How does a binder take hold of a patch of mostly greasy helices that also carries an acid, a base and an exposed stretch of backbone? It has to cover leucines and aromatic rings closely, yet any polar group it takes away from water needs a new partner. That was the problem posed by this site on MlaB, a lipid asymmetry maintenance protein from Enterobacteriaceae.

Here is the target: MSASLRWARQGETLNLEGVLEEQTLRPLWDARAEVSRDLRYIALQGLERVDTAGLALLVHLVALASSSGQSVTISGVSPSLQTLARLYNLPSGAFPTDGL

And here is the starting binder, a nanobody: QVQLQESGGGLVQPGGSLRLSCAASGFDLEFSAMSWVRQAPGEGREWVSSIMALVGITYYADSVKGRFTIARDNVKNTLYLLMDSLKSDDTAVYYCAKTLFLGMASGGYAYWGQGTQVTVSS

The two are predicted to dock like this:
């Protein structure tokens, strides 16, 4: 079974589902300017797996939205993603979670 | 087939500079976290530097911070380590590695090159 990534905008929220990894992320990367427009929330409750490339894509989406003055919050962060983000010692504000 | 080939090592005097290259094939460097790791004679492998996929955030071991620069050329699919102000302690075989996930100091390297020797000697 091939892993897949799916996403949808619901107002100011981007919902991600499935697998966000090196092999699955290219379509979302190609759409990054569109999906980051007026973005305020990224909801990750539907993600099954995320690798380092997936983390990098999330960091980039936050940066794109922030360049237009938007404040982005990431929710639904799994324990494994939290650990990955911590290990990378990301700059302040690069991966803004809602209280984790 | 993933392959990594390091080059650019050599003999330099203290204070000298070198640029190491790592030509990658079988995957796109842009979408991978990559690391440089070194191994001195009789020592374990020591993490030197990493670069994050896509966004190019860079990380350095304290021993090389301010002296070394990791860089990526996505067109040539080549990773670089620019080494300035070299010291005798930098003498080692340098490897580039494709990082899986916990990649920086904790291991988790999937593929390694053959290495390139750097010798800093007066």
């Amino acid at each position: 079974m091939s892993a897949s990534l799916r996403w949808a905008r619901q107002g100011e929220t981007l919902n991600l589902e499935g697998v966000l990894e090196e092999q699955t992320l290219r379509p979302l990367w190609d759409a990054r300017a569109e999906v980051s427009r007026d973005l305020r929330y990224i909801a990750l409750q539907g993600l099954e797996r995320v690798d380092t490339a997936g983390l990098a894509l999330l960091v980039h989406l936050v940066a794109l939205a922030s360049s237009s003055g938007q404040s982005v919050t990431i929710s639904g962060v799994s324990p494994s993603l939290q650990t990955l983000a911590r290990l990378y010692n990301l700059p302040s504000g690069a991966f803004p979670t809602d209280g984790l | 087939q993933v392959q990594l080939q390091e080059s650019g090592g050599g003999l330099v005097q203290p204070g000298g500079s070198l640029r190491l290259s790592c030509a990658a094939s079988g995957f796109d460097l842009e979408f991978s976290a990559m690391s440089w790791v070194r191994q001195a004679p009789g020592e374990g492998r020591e993490w030197v530097s990493s670069i994050m996929a896509l966004v190019g955030i860079t990380y350095y071991a304290d021993s090389v911070k301010g002296r070394f620069t990791i860089a990526r050329d996505n067109v040539k699919n080549t990773l670089y380590l620019l080494m300035d102000s070299l010291k005798s302690d930098d003498t080692a075989v340098y490897y580039c590695a494709k990082t899986l996930f916990l990649g920086m100091a904790s291991g988790g390297y999937a593929y390694w090159g053959q290495g390139t020797q750097v010798t800093v000697s007066s």

The structures and binding outcomes that follow were all predicted by computer, and none was measured. Residues are numbered sequentially along each chain, without an antibody numbering scheme.

At the outset, the binder's CDR1 set Phe31 against target Leu25, Arg26 and Trp29, with Asp28 forming a salt bridge to that arginine. CDR2 supplied hydrophobic contacts from Met52 through Val55, and its Tyr59 met target Tyr88. In CDR3, Lys98 paired with target Glu22. Each step made replacements in the parent sequence, meaning the best binder up to that point.

The first step combined Phe31Trp, Leu54Ile and Tyr59Arg, and the binder likely ranked below the parent sequence. Phe31 and Leu54 had both rested on target Trp29, and Tyr59 on target Tyr88. The variant could not be placed reliably, so its contacts offered no explanation, and it was set aside.

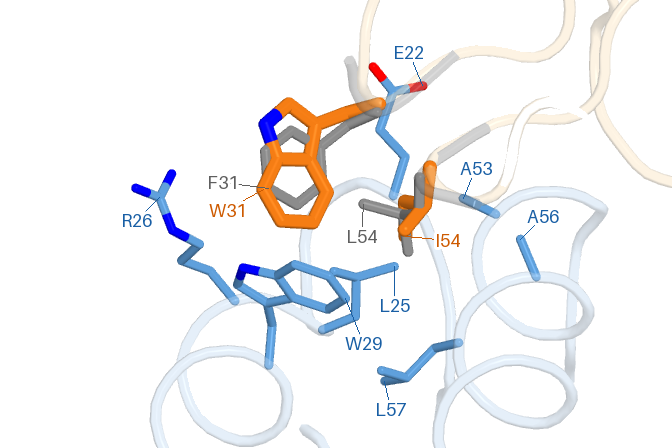
Phe31Trp and Leu54Ile are shown near target Leu25, Trp29 and Leu57, with old side chains in gray, new ones in orange and target residues in blue. Only one of the repeated predictions is pictured each time, with dashes for its possible hydrogen bonds; a bond that most other predictions lack is treated as absent in the text.

When Ala33Val and Met104Arg were made, predicted affinity climbed sharply. In CDR1, Ala33 had only grazed target Thr52 and Tyr88, whereas valine packed against the tyrosine. In CDR3, Met104 had brushed target Leu87, and arginine found no lasting partner. The added packing may have outweighed the contacts lost elsewhere, including binder Ser32's hydrogen bond to target Glu22, though neither replacement was tested alone. Both entered the parent sequence.

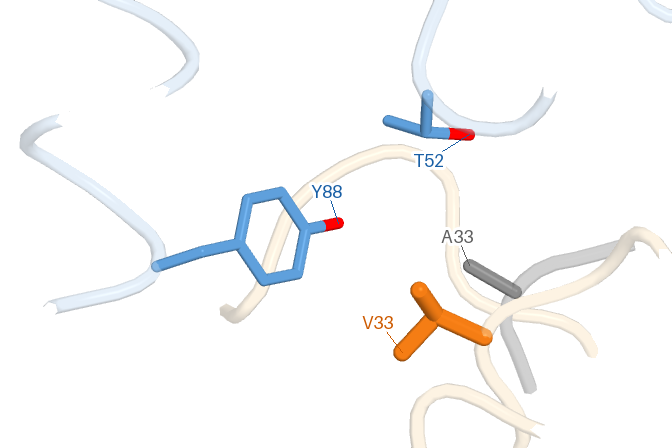
Ala33Val is shown beside target Thr52 and Tyr88.

Leu102Thr, in CDR3, was expected to lower affinity for the target. Leucine had lain against target Tyr88 and made a backbone hydrogen bond to it. The shorter, more polar threonine kept neither interaction and only skimmed target Asp51, which probably accounted for the decline. Leucine stayed.

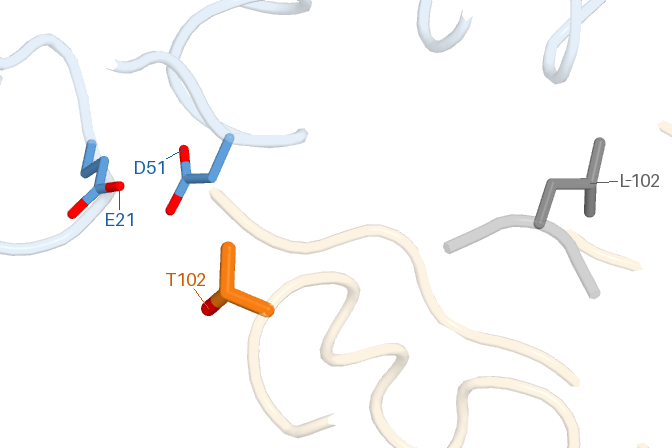
Leu102Thr is shown near target Glu21 and Asp51, with the old binder laid onto the new pose.

With Phe31Met, Val33Ile and Leu54Pro, the binder likely ranked far below the parent sequence. All three positions had supplied packing, Phe31 and Leu54 around target Trp29 and Val33 on target Tyr88. No dependable arrangement emerged. Losing a ring or constraining CDR2 with proline could have hurt, but the effects could not be separated.

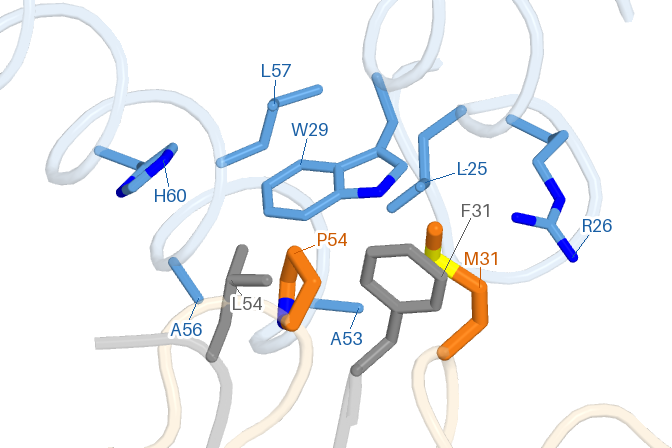
Phe31Met and Leu54Pro are shown with target Leu25, Trp29, Ala56 and Leu57.

When Val55Trp, Tyr59Arg and Leu100Tyr were made, modelled affinity fell steeply. Val55 had sat against target Val59 and His60, binder Tyr59 had held target Tyr88, and Leu100 had lain at the edge of target Thr52 and Tyr88. The new complex was too uncertain to interpret, so crowding by the two added aromatics remained a guess.

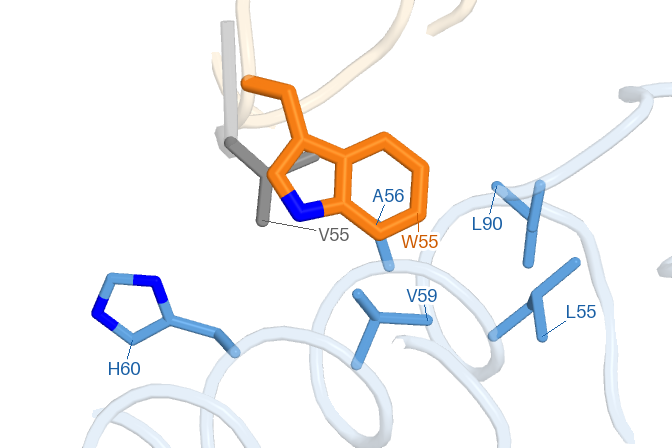
Val55Trp is shown near target Ala56, Val59 and His60.

Tyr59Lys alone was expected to lower affinity greatly. This CDR2 tyrosine had done two jobs, packing against target Tyr88 and hydrogen bonding to its backbone. Lysine bonded to the backbone of target Asn89 instead, and binder Leu54 lost its contact with target Leu57. Apparently a flexible hydrogen bond donor could not stand in for a polar aromatic ring.

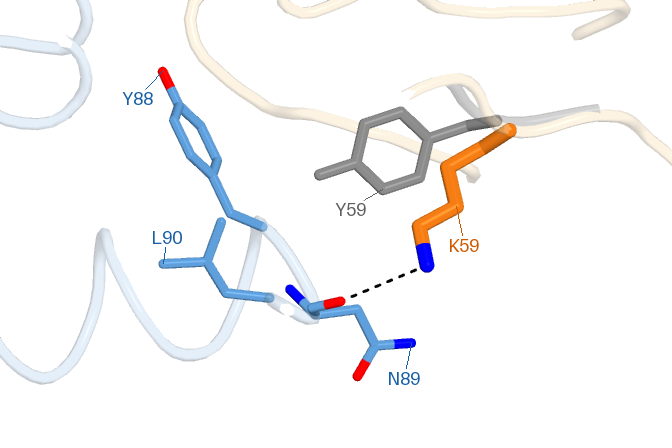
Tyr59Lys is shown beside target Tyr88, Asn89 and Leu90.

With Asp28Asn, the binder likely ranked below the parent sequence. The salt bridge from CDR1 to target Arg26 gave way to faint contact with that arginine and target Glu22. Asparagine is nearly the same shape as aspartate, so the missing charge was the probable cause. New packing of binder Leu102 on target Leu87 did not make up for it.

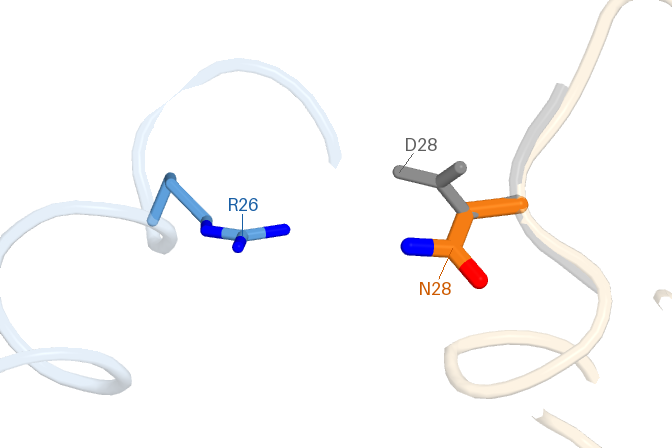
Asp28Asn is shown with target Arg26.

When Asp28Pro, Leu100Ser and Phe101Leu were made, predicted affinity slipped. The bridge to target Arg26 vanished again. In CDR3, position 100 stayed marginal, position 101 traded a light touch on target Tyr88 for one on Leu84, and binder Ala105 gained contact with target Leu87. The result fitted a need for the acid, although this step did not isolate it.

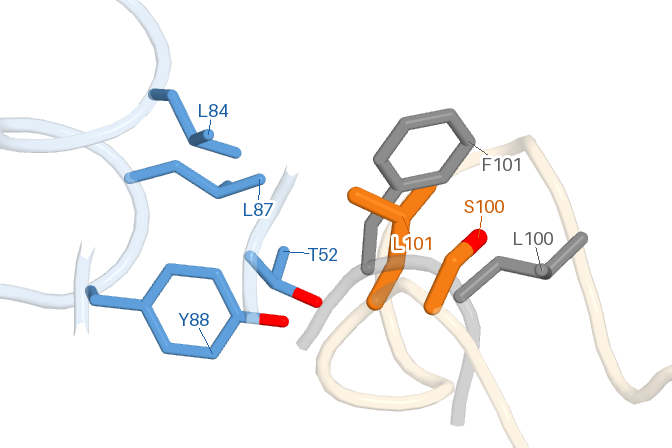
Phe101Leu and Leu100Ser are shown among target Thr52, Leu84, Leu87 and Tyr88.

Phe31Met with Leu100Trp was expected to lower affinity substantially. One replacement removed the ring lying on target Leu25, Arg26 and Trp29, and the other added bulk near target Thr52 and Tyr88. Either could have been costly, and there was no trustworthy pose to decide between them.

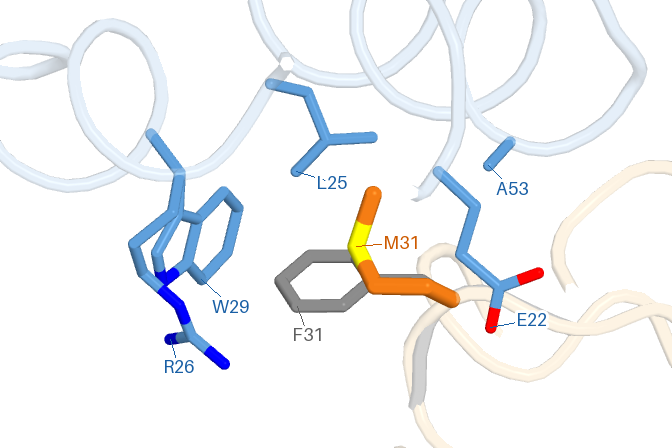
Phe31Met is shown near target Leu25, Arg26 and Trp29, with the variant laid onto the earlier design's pose.

With Glu30Arg, Leu54Met and Tyr59Phe, the binder likely ranked far below the parent sequence. Arg30 in CDR1 gained packing on target Trp29, and Met54 kept the leucine's partners. Phe59, however, lacked a hydroxyl, lost the hydrogen bond and scarcely reached target Tyr88, from which binder Met52 also withdrew. That pointed to position 59 without proving it responsible.

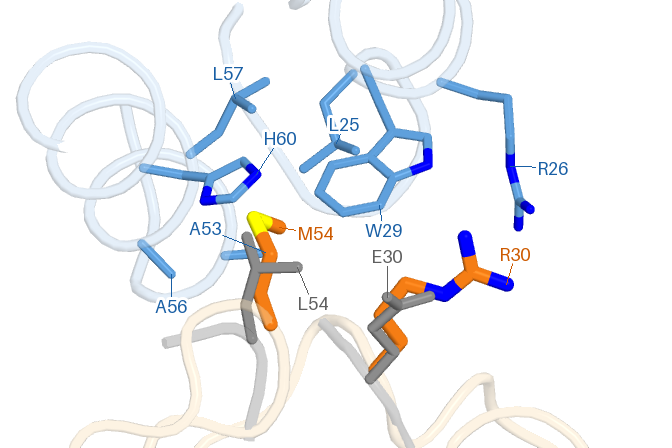
Leu54Met and Glu30Arg are shown with target Arg26, Trp29, Ala56 and Leu57.

When Val55Tyr and Leu100Ser were made, computed affinity dropped a long way. The binder had no reliable placement, leaving the cause open. Perhaps the space that valine had occupied against target Val59 and His60 was too small for a ring. The parent sequence was still the one from the second step.

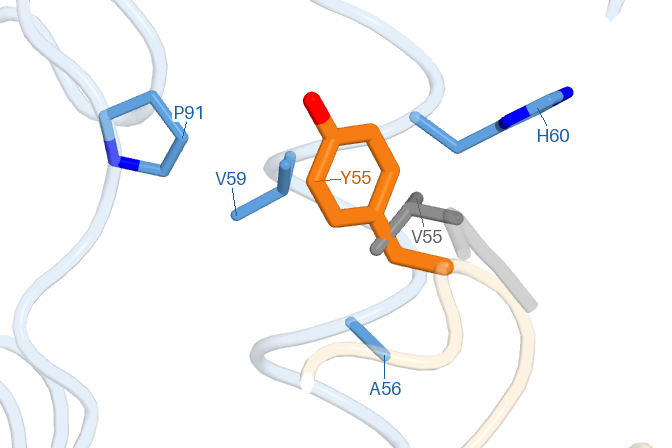
Val55Tyr is shown near target Val59, His60 and Pro91.

Glu30Arg, Leu100Ala and Leu102Pro together were expected to raise affinity. Where glutamate had hardly met target Trp29, Arg30 leaned on it, despite the nearby positive charge of target Arg26. Ala100 gained a backbone hydrogen bond to target Tyr88, while Pro102 gave one up but kept its packing on that residue. Binder Leu54 also reached target His60. A smaller side chain and a stiffer loop may have seated CDR3 better, but the credit belonged to the set, and all three were carried forward.

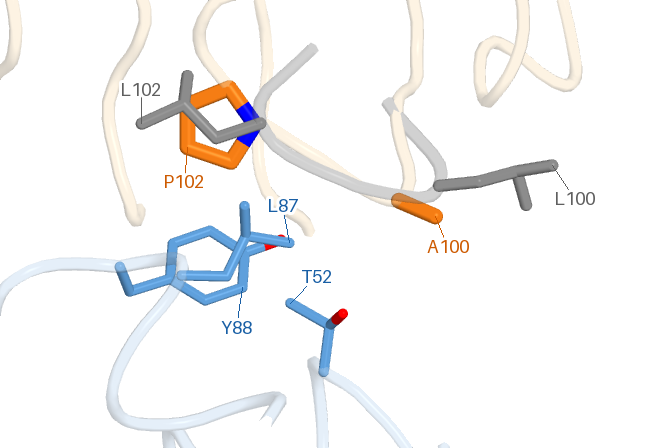
Leu102Pro and Leu100Ala are shown beside target Thr52, Leu87 and Tyr88.

With Ala100Gly, the binder likely ranked above this new parent sequence. The backbone hydrogen bond to target Tyr88 persisted, and the neighbouring binder Phe101 gained packing on target Leu84. Glycine allows backbone angles that other residues resist, so removing one methyl group plausibly let the loop settle its ring against the helix. Glycine was kept.

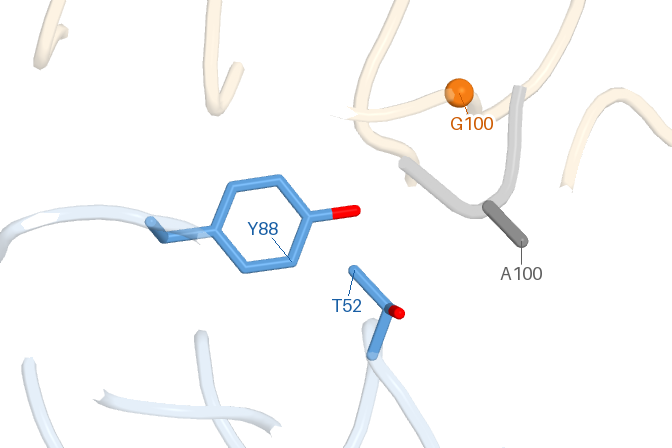
Ala100Gly is shown with target Thr52 and Tyr88.

When Ser32Arg, Val55Asn and Pro102Met were made, predicted affinity plunged. Ser32 had been only just in reach of target Glu22, but Val55 had covered target Val59 and His60, and Pro102 had rested on target Tyr88. An arginine near a glutamate might look attractive, yet no credible structure supported that pairing or identified the culprit.

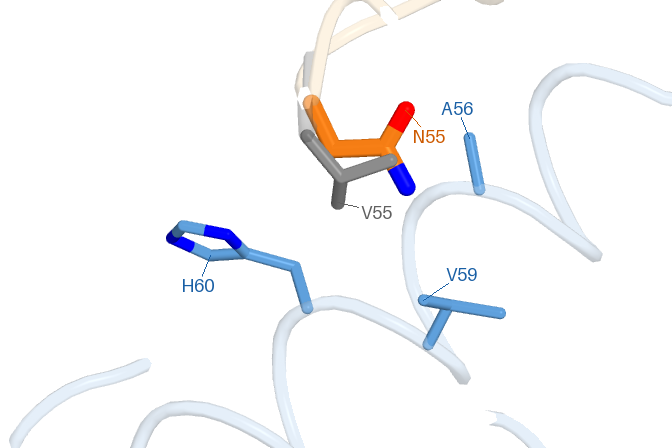
Val55Asn is shown near target Ala56, Val59 and His60.

Phe31Arg with Thr99Trp was expected to weaken binding severely. The first put a positive charge where a ring had lain against target Arg26 and its hydrophobic neighbours. The second enlarged a CDR3 residue that had just brushed target Thr52 and Tyr88. Repulsion and crowding were both conceivable, but the geometry was unresolved.

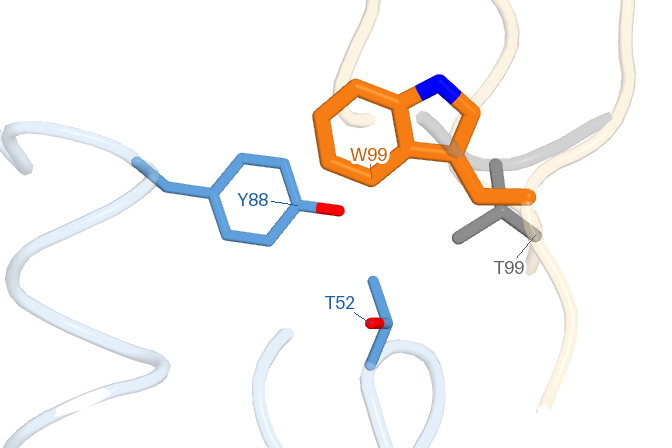
Thr99Trp is shown beside target Thr52 and Tyr88, with the variant laid onto the earlier design's pose.

With Ile57Pro, Gly100Ala and Phe101Gly, the binder likely ranked far below the parent sequence. Ile57 in CDR2 had covered target Pro91, and Phe101 had spanned target Leu84, Leu87 and Tyr88. Alanine at position 100 had already trailed glycine, and deleting the adjacent ring probably cost more, although the new contacts could not be established.

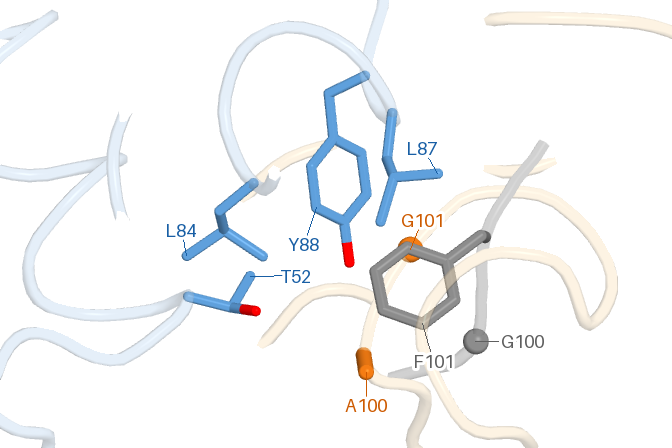
Phe101Gly and Gly100Ala are shown near target Leu84, Leu87 and Tyr88, with the variant laid onto the earlier design's pose.

When Phe31Trp and Val55Tyr were made, modelled affinity fell heavily. Both enlarged side chains that were already in close contact, one by target Trp29 and the other by target His60. No convincing pose resulted, so a lack of room could only be inferred.

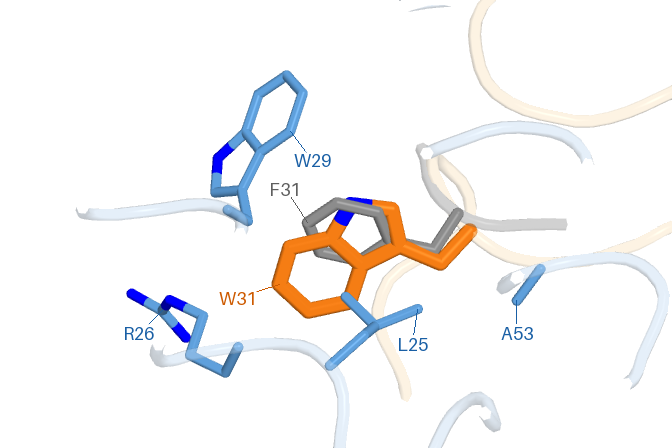
Phe31Trp is shown with target Leu25, Arg26, Trp29 and Ala53.

Met52Phe, in CDR2, was expected to lower affinity by a wide margin. Phenylalanine kept methionine's contacts with target Ala56, Tyr88 and Leu90 and even added Leu55, so the contacts alone did not explain the loss. A rigid ring may have fitted awkwardly where a flexible chain could adapt.

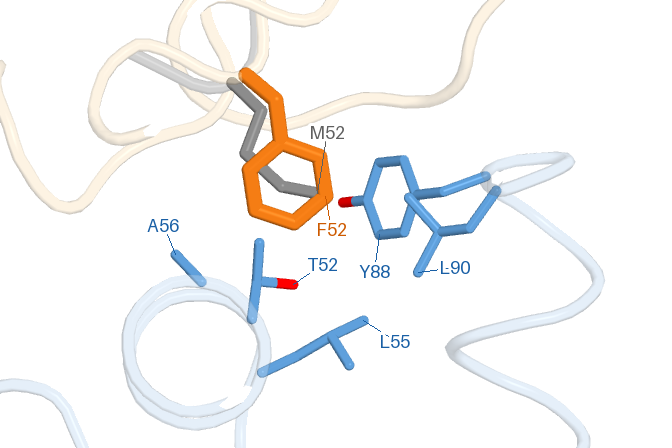
Met52Phe is shown among target Leu55, Ala56, Tyr88 and Leu90.

With Arg30Tyr and Ser32Trp, the binder likely ranked far below the parent sequence. Tyr30 stayed on target Trp29 and removed the like charge near Arg26. Unlike the small serine, Trp32 hydrogen bonded to target Glu22 and pressed against it, Thr52 and Ala53. But the whole binder shifted, suggesting that these local gains came at the expense of the wider fit.

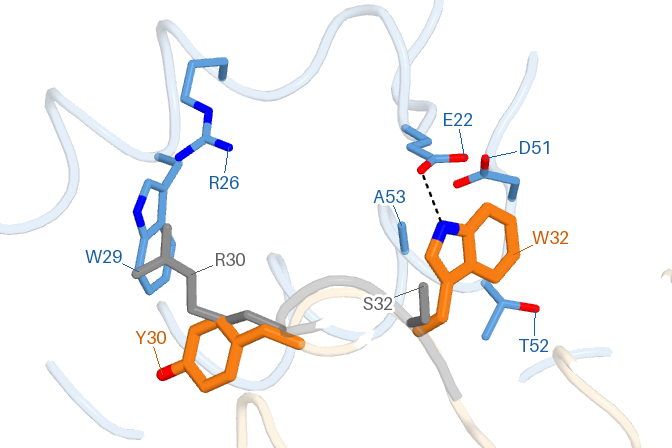
Ser32Trp and Arg30Tyr are shown near target Glu22, Arg26, Trp29 and Thr52.

The best design overall was therefore the one from the Ala100Gly step. Relative to the start it carried Glu30Arg, Ala33Val, Leu100Gly, Leu102Pro and Met104Arg, and it was predicted to bind far better, with a confidently modelled interface.

Its sequence was: QVQLQESGGGLVQPGGSLRLSCAASGFDLRFSVMSWVRQAPGEGREWVSSIMALVGITYYADSVKGRFTIARDNVKNTLYLLMDSLKSDDTAVYYCAKTGFPGRASGGYAYWGQGTQVTVSS

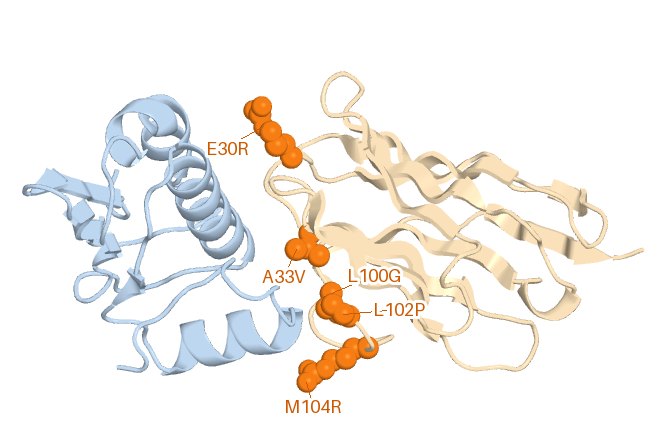
The whole final complex is shown with the target in pale blue, the binder in pale orange and the side chains that differ from the start as orange spheres.

So what did this target want? The predictions favored a binder that surrounded target Tyr88, with Tyr59 offering both ring and hydroxyl, and with Val33, a flexible Met52 and Pro102 packed close by. They preferred glycine at binder position 100, bonding through its backbone while Phe101 lay across target Leu84 and Leu87. Around target Trp29 and His60 they favored the binder's hydrophobic Phe31, Leu54 and compact Val55, with binder Asp28 and Lys98 answering the charges of target Arg26 and Glu22.

They disfavored neutralizing binder Asp28, replacing Tyr59, putting a ring at position 52 or putting threonine at 102. Variants that altered Phe31 or Val55, or placed large aromatics at 32, 99 or 100, also fared poorly, though always in company with other replacements. On this surface, the predictions rewarded side chains that fitted the space more than they rewarded extra bulk.